User: A single phenylalanine stands out among the leucines, valines and alanines of this site on GrpE from Moraxellaceae. How does the 63-residue minibinder meet it?

Target sequence: MSSQDNSIPENGTNNNAQIDPQDQIKNDSDFVPSATPVDDNDNNASPEDLQARIAELEAEITDVKARANADMYNFQKRVERETDNAKKYALEKFAGSLLDVVDNLERALTAAGNDENPVIEGVRLTHKSLLGALEKHGISVVDPAGQPFNAELHQAVGIDPNTPAGQVANVLQKGYSLSGRLLRPAMVTVGQ

Starting binder: MDSDLEEALEKLRSWREEARKLAEEFRDDDDDDDDDDMLLDFFQLIHRFENYMKRYKEDLRRR

In silico complex, binder last:
Amino acid sequence: MSSQDNSIPENGTNNNAQIDPQDQIKNDSDFVPSATPVDDNDNNASPEDLQARIAELEAEITDVKARANADMYNFQKRVERETDNAKKYALEKFAGSLLDVVDNLERALTAAGNDENPVIEGVRLTHKSLLGALEKHGISVVDPAGQPFNAELHQAVGIDPNTPAGQVANVLQKGYSLSGRLLRPAMVTVGQ
Amino acid sequence: MDSDLEEALEKLRSWREEARKLAEEFRDDDDDDDDDDMLLDFFQLIHRFENYMKRYKEDLRRR
Repeated sequence: MSSQDNSIPENGTNNNAQIDPQDQIKNDSDFVPSATPVDDNDNNASPEDLQARIAELEAEITDVKARANADMYNFQKRVERETDNAKKYALEKFAGSLLDVVDNLERALTAAGNDENPVIEGVRLTHKSLLGALEKHGISVVDPAGQPFNAELHQAVGIDPNTPAGQVANVLQKGYSLSGRLLRPAMVTVGQ
Repeated sequence: MDSDLEEALEKLRSWREEARKLAEEFRDDDDDDDDDDMLLDFFQLIHRFENYMKRYKEDLRRR
């Protein structure tokens, strides 16, 4: 029952030696043999010394693979997080353009009034569908006419003397939130 | 109204083009999140709005 250590030194020059097992590993790779001067053996490593070195290298390979797998896992988690954050930022960036589109459609519909032209009805349906798609994907409208003023969601830009204090009178520009985060406050007038 | 509708259409077209670029940048076969469904919803909406604007312009020429 041998407990011999597998500390087989890497190659030195062997007199009349057979092909070193390390030489069989060399293919067309960029392997550069070590020329270390710390060969403590007489260059005639015993089979036990070679087996000890093989086991040591196998353990080192296992450790390197374990570290590489851990590094890959950590890198994958970082990439997933950065990808998720980039998607959220892109959605927020583009929400401003969609809000401007909603504003434009609302202005056009206000100018059209109660016109029942089929094309104007198509614009009304588009506006409704746009709001529906925004809400389906986490963008909620803040349209607080007649509701209590809420400084977290509304910005008061004027006063309406015909509305009770603390209430929103008119919504001059609708606000929007994304999944609970305010994208744009509603611009309102408030009661005196 | 006509200028507000044209501006809305141009903003949606620009949004569509930027969204396509972003979707190609983040494409992942295992990434089945809501962003792809959102893009489809808005692309279909933009297509319908383009058709309404085309009919509107045709009606103006006939009048």

Advisor: That is the target's F94, and the binder's W15, E18 and L22, all in its first helix, lie against it. The same helix runs past the target's V101, L105 and A108, while the second covers a stretch from V119 to H137. All structures here are computed, and every shift in binding is a prediction, not a measurement. Each mutant is compared with the reference, the best design so far, which is initially the starting binder.

User: What do L12K and R48K do together?

Advisor: They are predicted to be severely damaging. In the reference, the binder's L12 rests on the target's V101, while R48, in the second helix, only grazes S129. The mutant has no reliable placement, so its contacts are unknown. A charge beside a hydrophobic valine seems a likelier culprit than the conservative R48K.

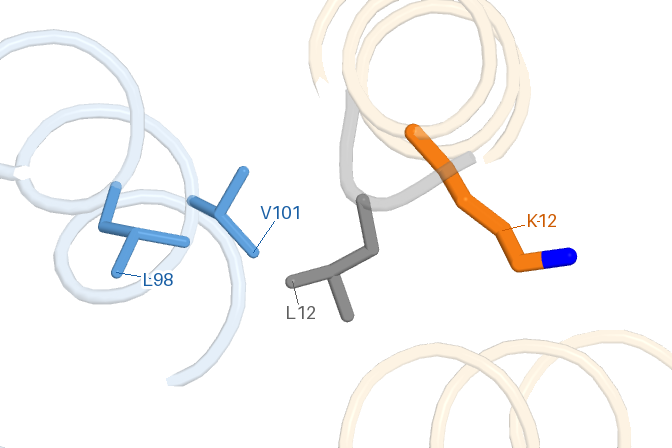
L12K near the target's L98 and V101, with the old side chain gray, the new one orange and target residues blue. Throughout, dashed lines are the polar contacts of just the one model drawn; the discussion ignores those that don't recur across predictions.

User: And A8L, L12D and A19V, all in the first helix?

Advisor: The predicted damage is again severe, and the binding mode is uncertain. The binder's A8 originally meets the target's L105, and A19 just reaches F94. Aspartate may be costly to bury against V101, but extra bulk at either alanine could also interfere.

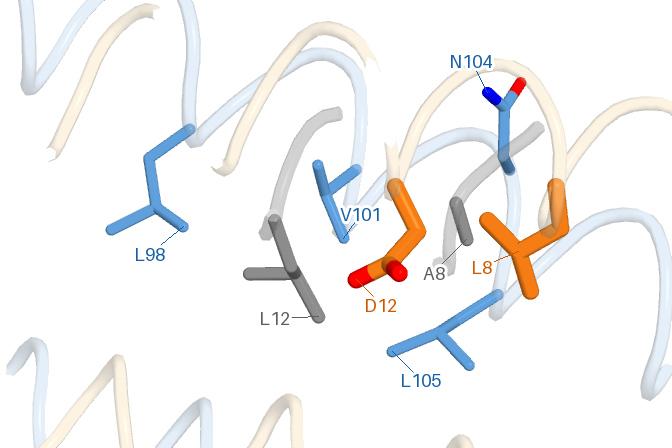
A8L and L12D with the target's L98, V101, N104 and L105.

User: How about L22W with F49S?

Advisor: This pair is predicted to be damaging. The reference sets L22 against the target's A90 and F94, and F49, in the second helix, against L105 and T126. With no trustworthy model of the mutant, I can only infer that tryptophan crowds one patch, that serine leaves the other bare, or both.

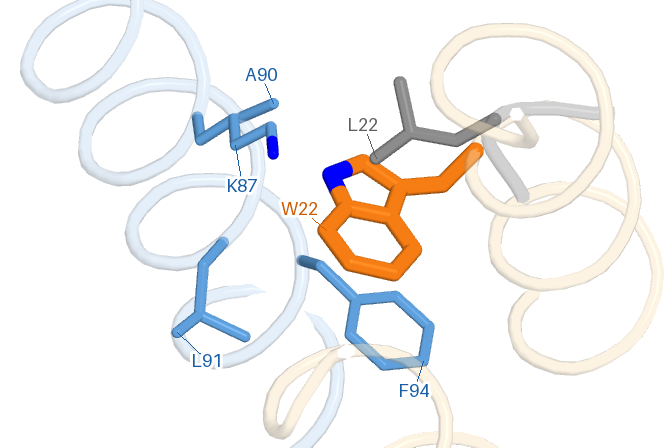
L22W beside the target's K87, A90, L91 and F94.

User: What about L22M with F42L?

Advisor: These are predicted to be tolerated, with little net change, so the reference stays. Methionine keeps the contacts with the target's A90 and F94. In the second helix, F42 spans the target's L98, L130, A133, L134 and H137, whereas leucine retains only L98. The contacts don't explain why that loss costs so little.

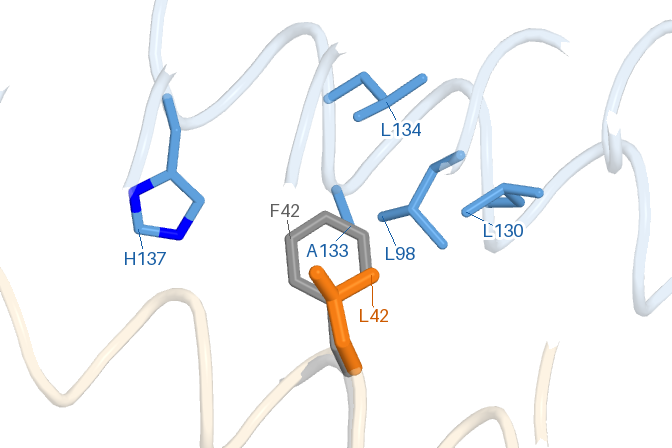
F42L among the target's L98, L130, A133, L134 and H137.

User: Suppose L12E is combined with E18Y.

Advisor: That mutant is predicted to be severely damaging to binding, and it cannot be placed with confidence. Tyrosine could in principle suit the target's F94, which E18 touches. However, glutamate again puts a charge where leucine covers V101, a plausible though unisolated cause.

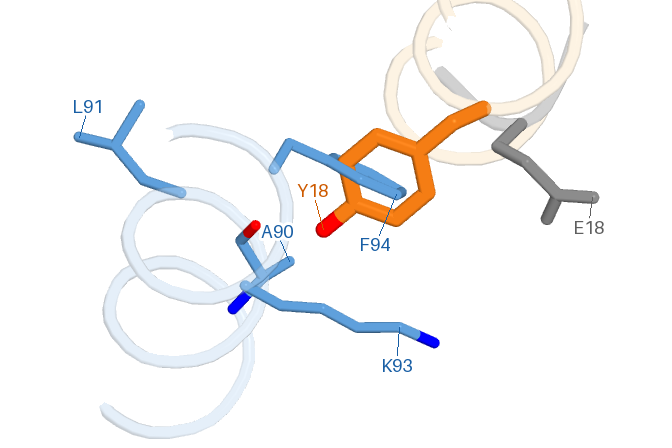
E18Y overlaid on the reference pose, with the target's A90, L91, K93 and F94.

User: And E18K with Y56L?

Advisor: Damaging, the prediction says. One replacement reverses a charge beside the target's F94, and the other removes a second-helix aromatic ring from V119. Either might matter, and the mutant's position is too uncertain to separate them.

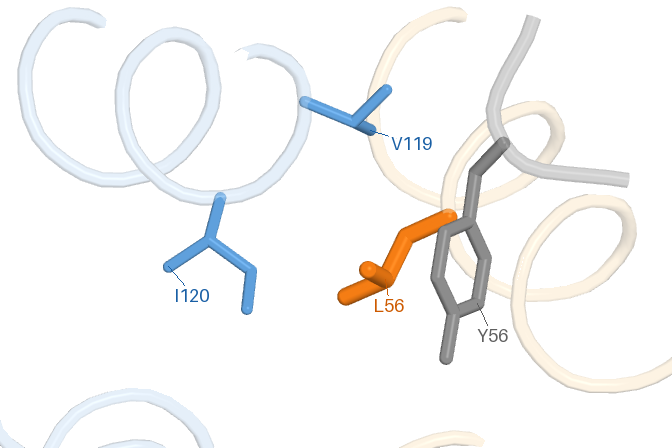
Y56L near the target's V119 and I120.

User: How do M38R and F49M fare?

Advisor: They are predicted to be damaging, with no dependable arrangement of the complex. The binder's M38, in the second helix, lies against the target's L91 and H137, a partly hydrophobic setting that may not suit arginine. Methionine at 49 stays nonpolar but is more flexible than the ring it replaces against L105 and T126.

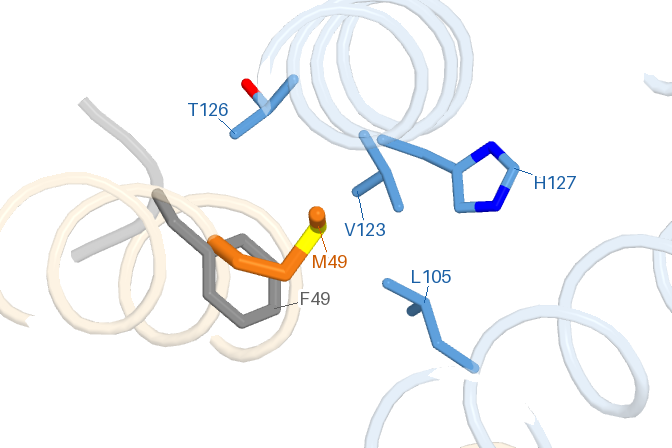
F49M with the target's L105, V123, T126 and H127.

User: What happens with M1I, L5V and M38E?

Advisor: The trio is predicted to be damaging. In the reference, the binder's terminal M1 touches the target's A108, A112 and I120, and L5, in the first helix, touches A108 and V123. The new contacts are unresolved. Both charges at 38 now appear in poorer mutants, which suggests a nonpolar preference without establishing it.

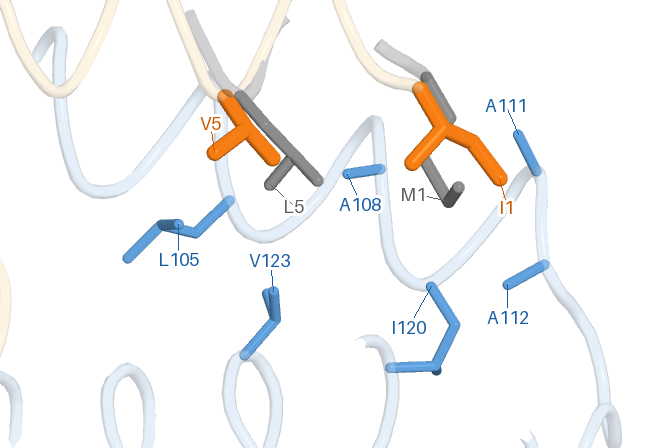
M1I and L5V near the target's L105, A108, A111, A112, I120 and V123.

User: What does L22V do alone?

Advisor: It is predicted to be tolerated, about level with the reference, which stays. The shorter valine gives up the target's A90 but keeps F94. A modest hydrophobic side chain against that ring is apparently enough.

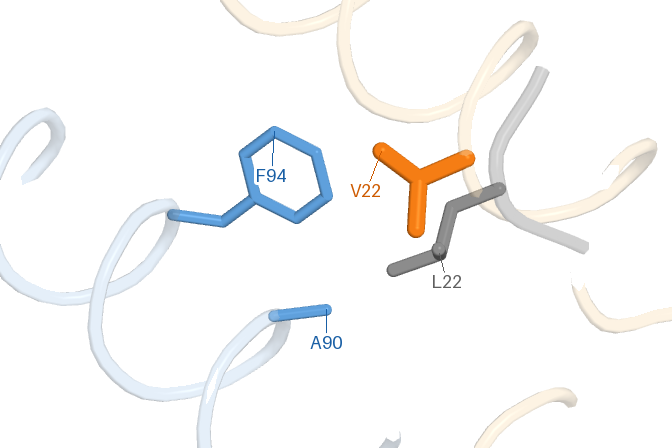
L22V beside the target's A90 and F94.

User: And Y52W alone?

Advisor: This replacement is predicted to be damaging. The binder's Y52, in the second helix, sits over the target's G122. Glycine has no side chain, so a neighbor can come close to the backbone there. The mutant yields no convincing pose, but tryptophan is plausibly too large for that approach.

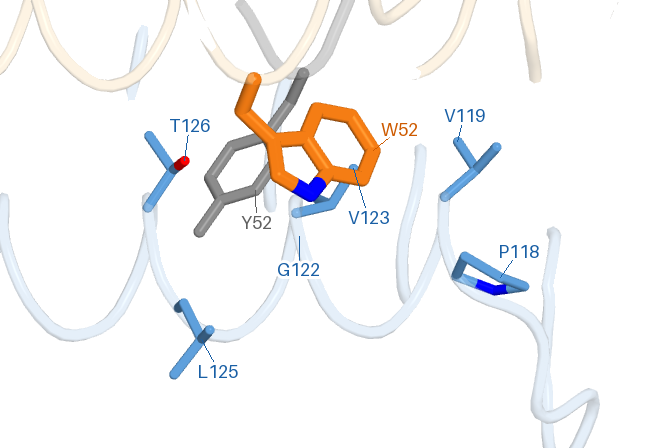
Y52W with the target's P118, V119, G122, V123, L125 and T126.

User: What about L12I?

Advisor: It is predicted to be damaging, and the placement becomes unreliable. Isoleucine matches leucine in size and hydrophobicity but branches nearer the backbone and favors helices less. I infer that the spot against the target's V101 depends on shape as well as on the absence of charge.

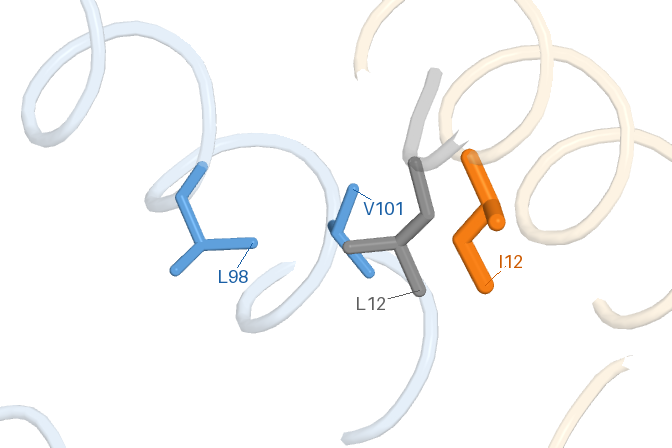
L12I next to the target's L98 and V101.

User: How does M1S with F49L turn out?

Advisor: The pair is predicted to be advantageous and becomes the reference. Leucine at 49 keeps the target's L105 and T126 and adds V123, while serine gives up methionine's contacts and merely brushes A111. The first helix also adjusts: D4 gains A111, A8 and K11 gain N104, K11 leaves D100, and L5 loses its hold on A108 and V123. Leucine may fit this hollow better than phenylalanine, serine or methionine, though neither replacement is tested alone.

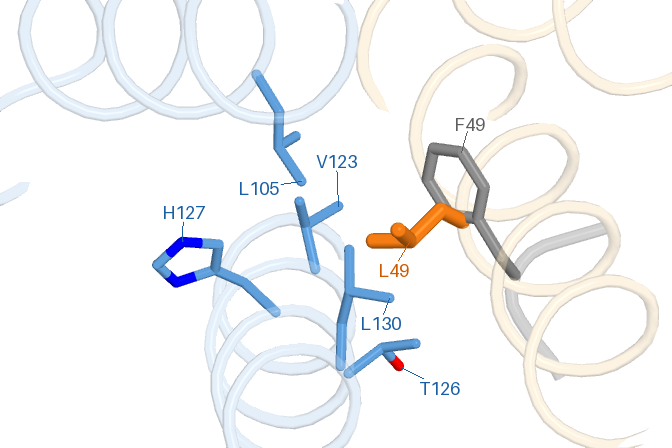
F49L among the target's L105, V123, T126, H127 and L130.

User: On that reference, what do L12F, R55L and D59V do?

Advisor: Severe damage is predicted, with no credible pose. In the second helix, R55 lies against the target's V119, and D59 makes a hydrogen bond to N117 that valine's side chain cannot. Phenylalanine may also be too bulky against V101, consistent with a need for leucine's shape, but the blame can't be divided.

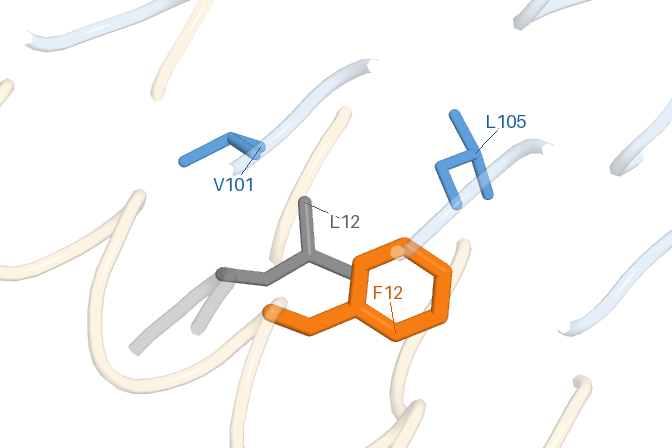
L12F overlaid on the reference pose, with the target's V101 and L105.

User: And Y52L?

Advisor: It is predicted to be advantageous, and it is carried into the new reference. Tyrosine here contacts the target's G122 and V123, and leucine keeps both while adding V119. Taken with the tryptophan result, this suggests that the shallow space around the glycine suits a compact aliphatic side chain better than a ring.

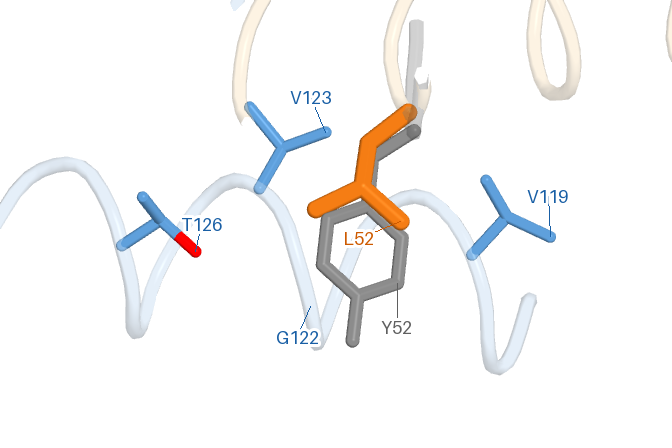
Y52L with the target's V119, G122, V123 and T126.

User: What about D4A, W15F and E18I in the first helix?

Advisor: Together they are predicted to be advantageous, so all three enter the reference. Phenylalanine at 15 loses tryptophan's hydrogen bond to the target's S97, but still lies along S97, L98 and V101 and adds F94. Isoleucine lightly touches F94 and S97, where E18 by now has no stable contact. Alanine only skims R107, A108 and A111, which D4 contacts more firmly, along with N104. The binder's A19 and F42 also gain F94, while M38 loses L91. Closer nonpolar enclosure of F94 may explain the gain, but no single replacement can be credited.

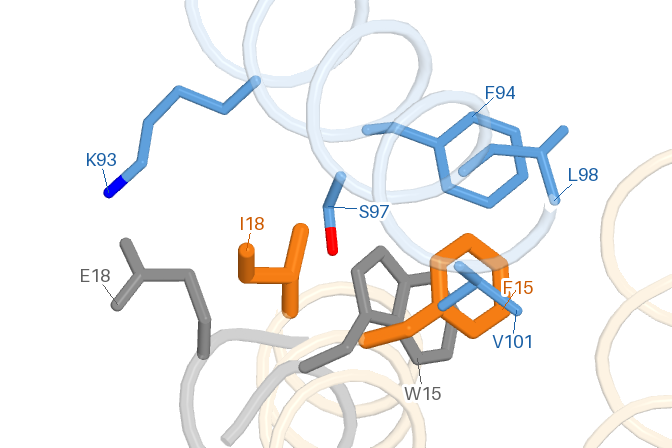
W15F and E18I with the target's K93, F94, S97, L98 and V101.

User: How about L5F with L45I?

Advisor: The prediction is that they are tolerated, and the reference is unchanged. L5 hardly reaches the target's A108, whereas phenylalanine settles against A108, A112 and I120. In the second helix, isoleucine at 45 keeps L130 but loses S129. The two effects may cancel, or both may be small.

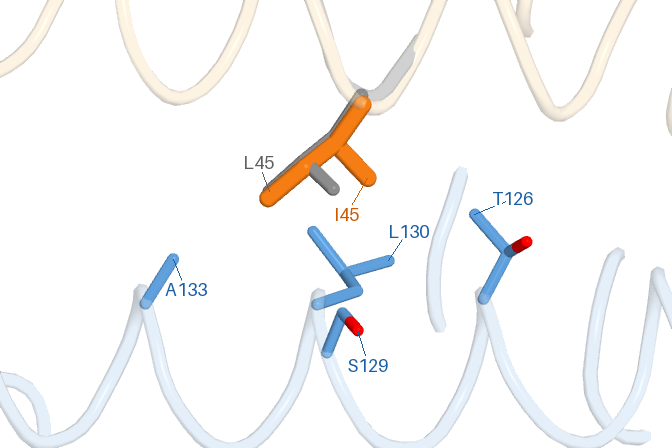
L45I near the target's T126, S129, L130 and A133.

User: And L22V with E25L?

Advisor: They are predicted to be tolerated, without displacing the reference. Valine here keeps both of the target's A90 and F94. The binder's E25, in the first helix, has no persistent partner, while leucine reaches K87, presumably along its hydrocarbon stem. That contact at the edge of the site brings no evident gain.

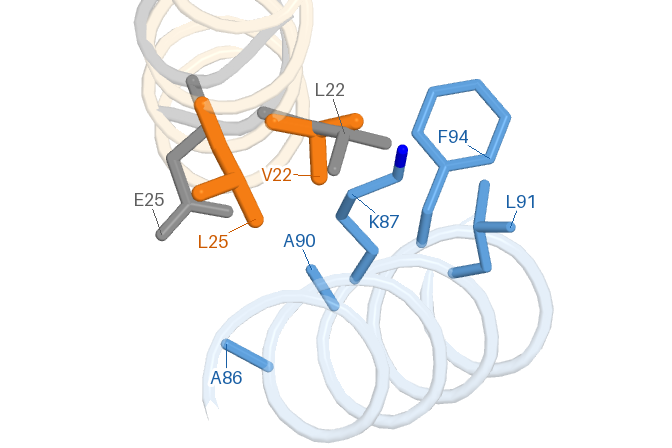
L22V and E25L with the target's A86, K87, A90, L91 and F94.

User: What do L5F and L39V do?

Advisor: This mutant is predicted to be tolerated, so the reference stands. Phenylalanine again extends to the target's A108, A112 and I120, and valine at 39, in the second helix, preserves leucine's contact with F94. Since neither mutant carrying L5F pulls ahead, covering that patch seems to add little.

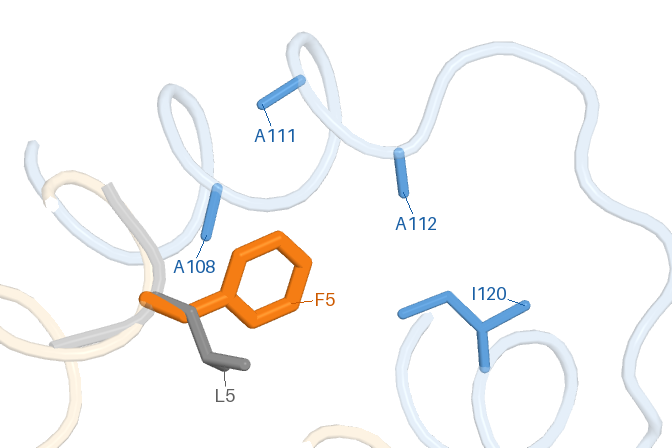
L5F against the target's A108, A111, A112 and I120.

User: Which design is best overall, and what does this target want from a binder?

Advisor: The best carries M1S, D4A, W15F, E18I, F49L and Y52L. It is predicted to be strongly advantageous for binding compared with the start, and its interface is modelled with confidence.

Final binder: SDSALEEALEKLRSFREIARKLAEEFRDDDDDDDDDDMLLDFFQLIHRLENLMKRYKEDLRRR

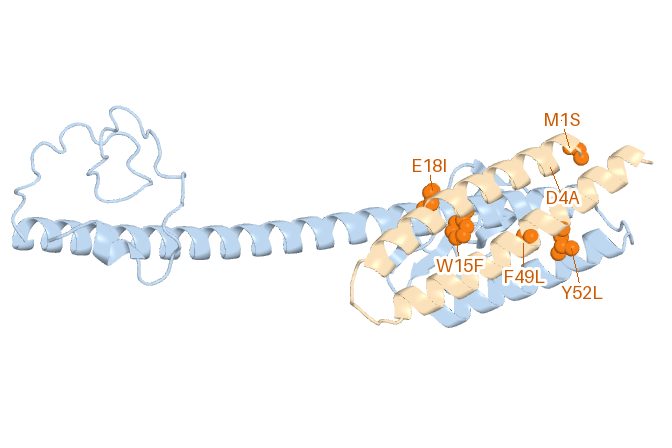
The whole final complex, with the target pale blue, the binder pale orange and side chains that differ from the start as orange spheres.

The predictions favor a continuous hydrophobic face with closely fitted side chains. The binder's L12 against the target's V101 appears the most demanding, since every mutant that changes it does worse, even with isoleucine alone. The target's F94 is surrounded by the binder's F15, A19, L22, M38, L39 and F42, and there is latitude here: valine serves at 22 and 39, and methionine at 22 with leucine at 42 is tolerated. Along the second helix, the favored design has L45 against the target's L130, L49 against L105, V123 and T126, and L52 over V119, G122 and V123.

Polar contacts line the rim of the model. The binder's D31 pairs with the target's K87, D41 with K136 and H137, Y56 and R63 with D115, and D59 with N117, though none is tested in isolation.

The predictions argue against replacing L12, especially with a charge, and against tryptophan at 52. More tentatively, they disfavor a charge at 38, serine or methionine at 49, and removing Y56. Extra hydrophobic contact at the edges, from positions 5 and 25, shows no clear predicted benefit.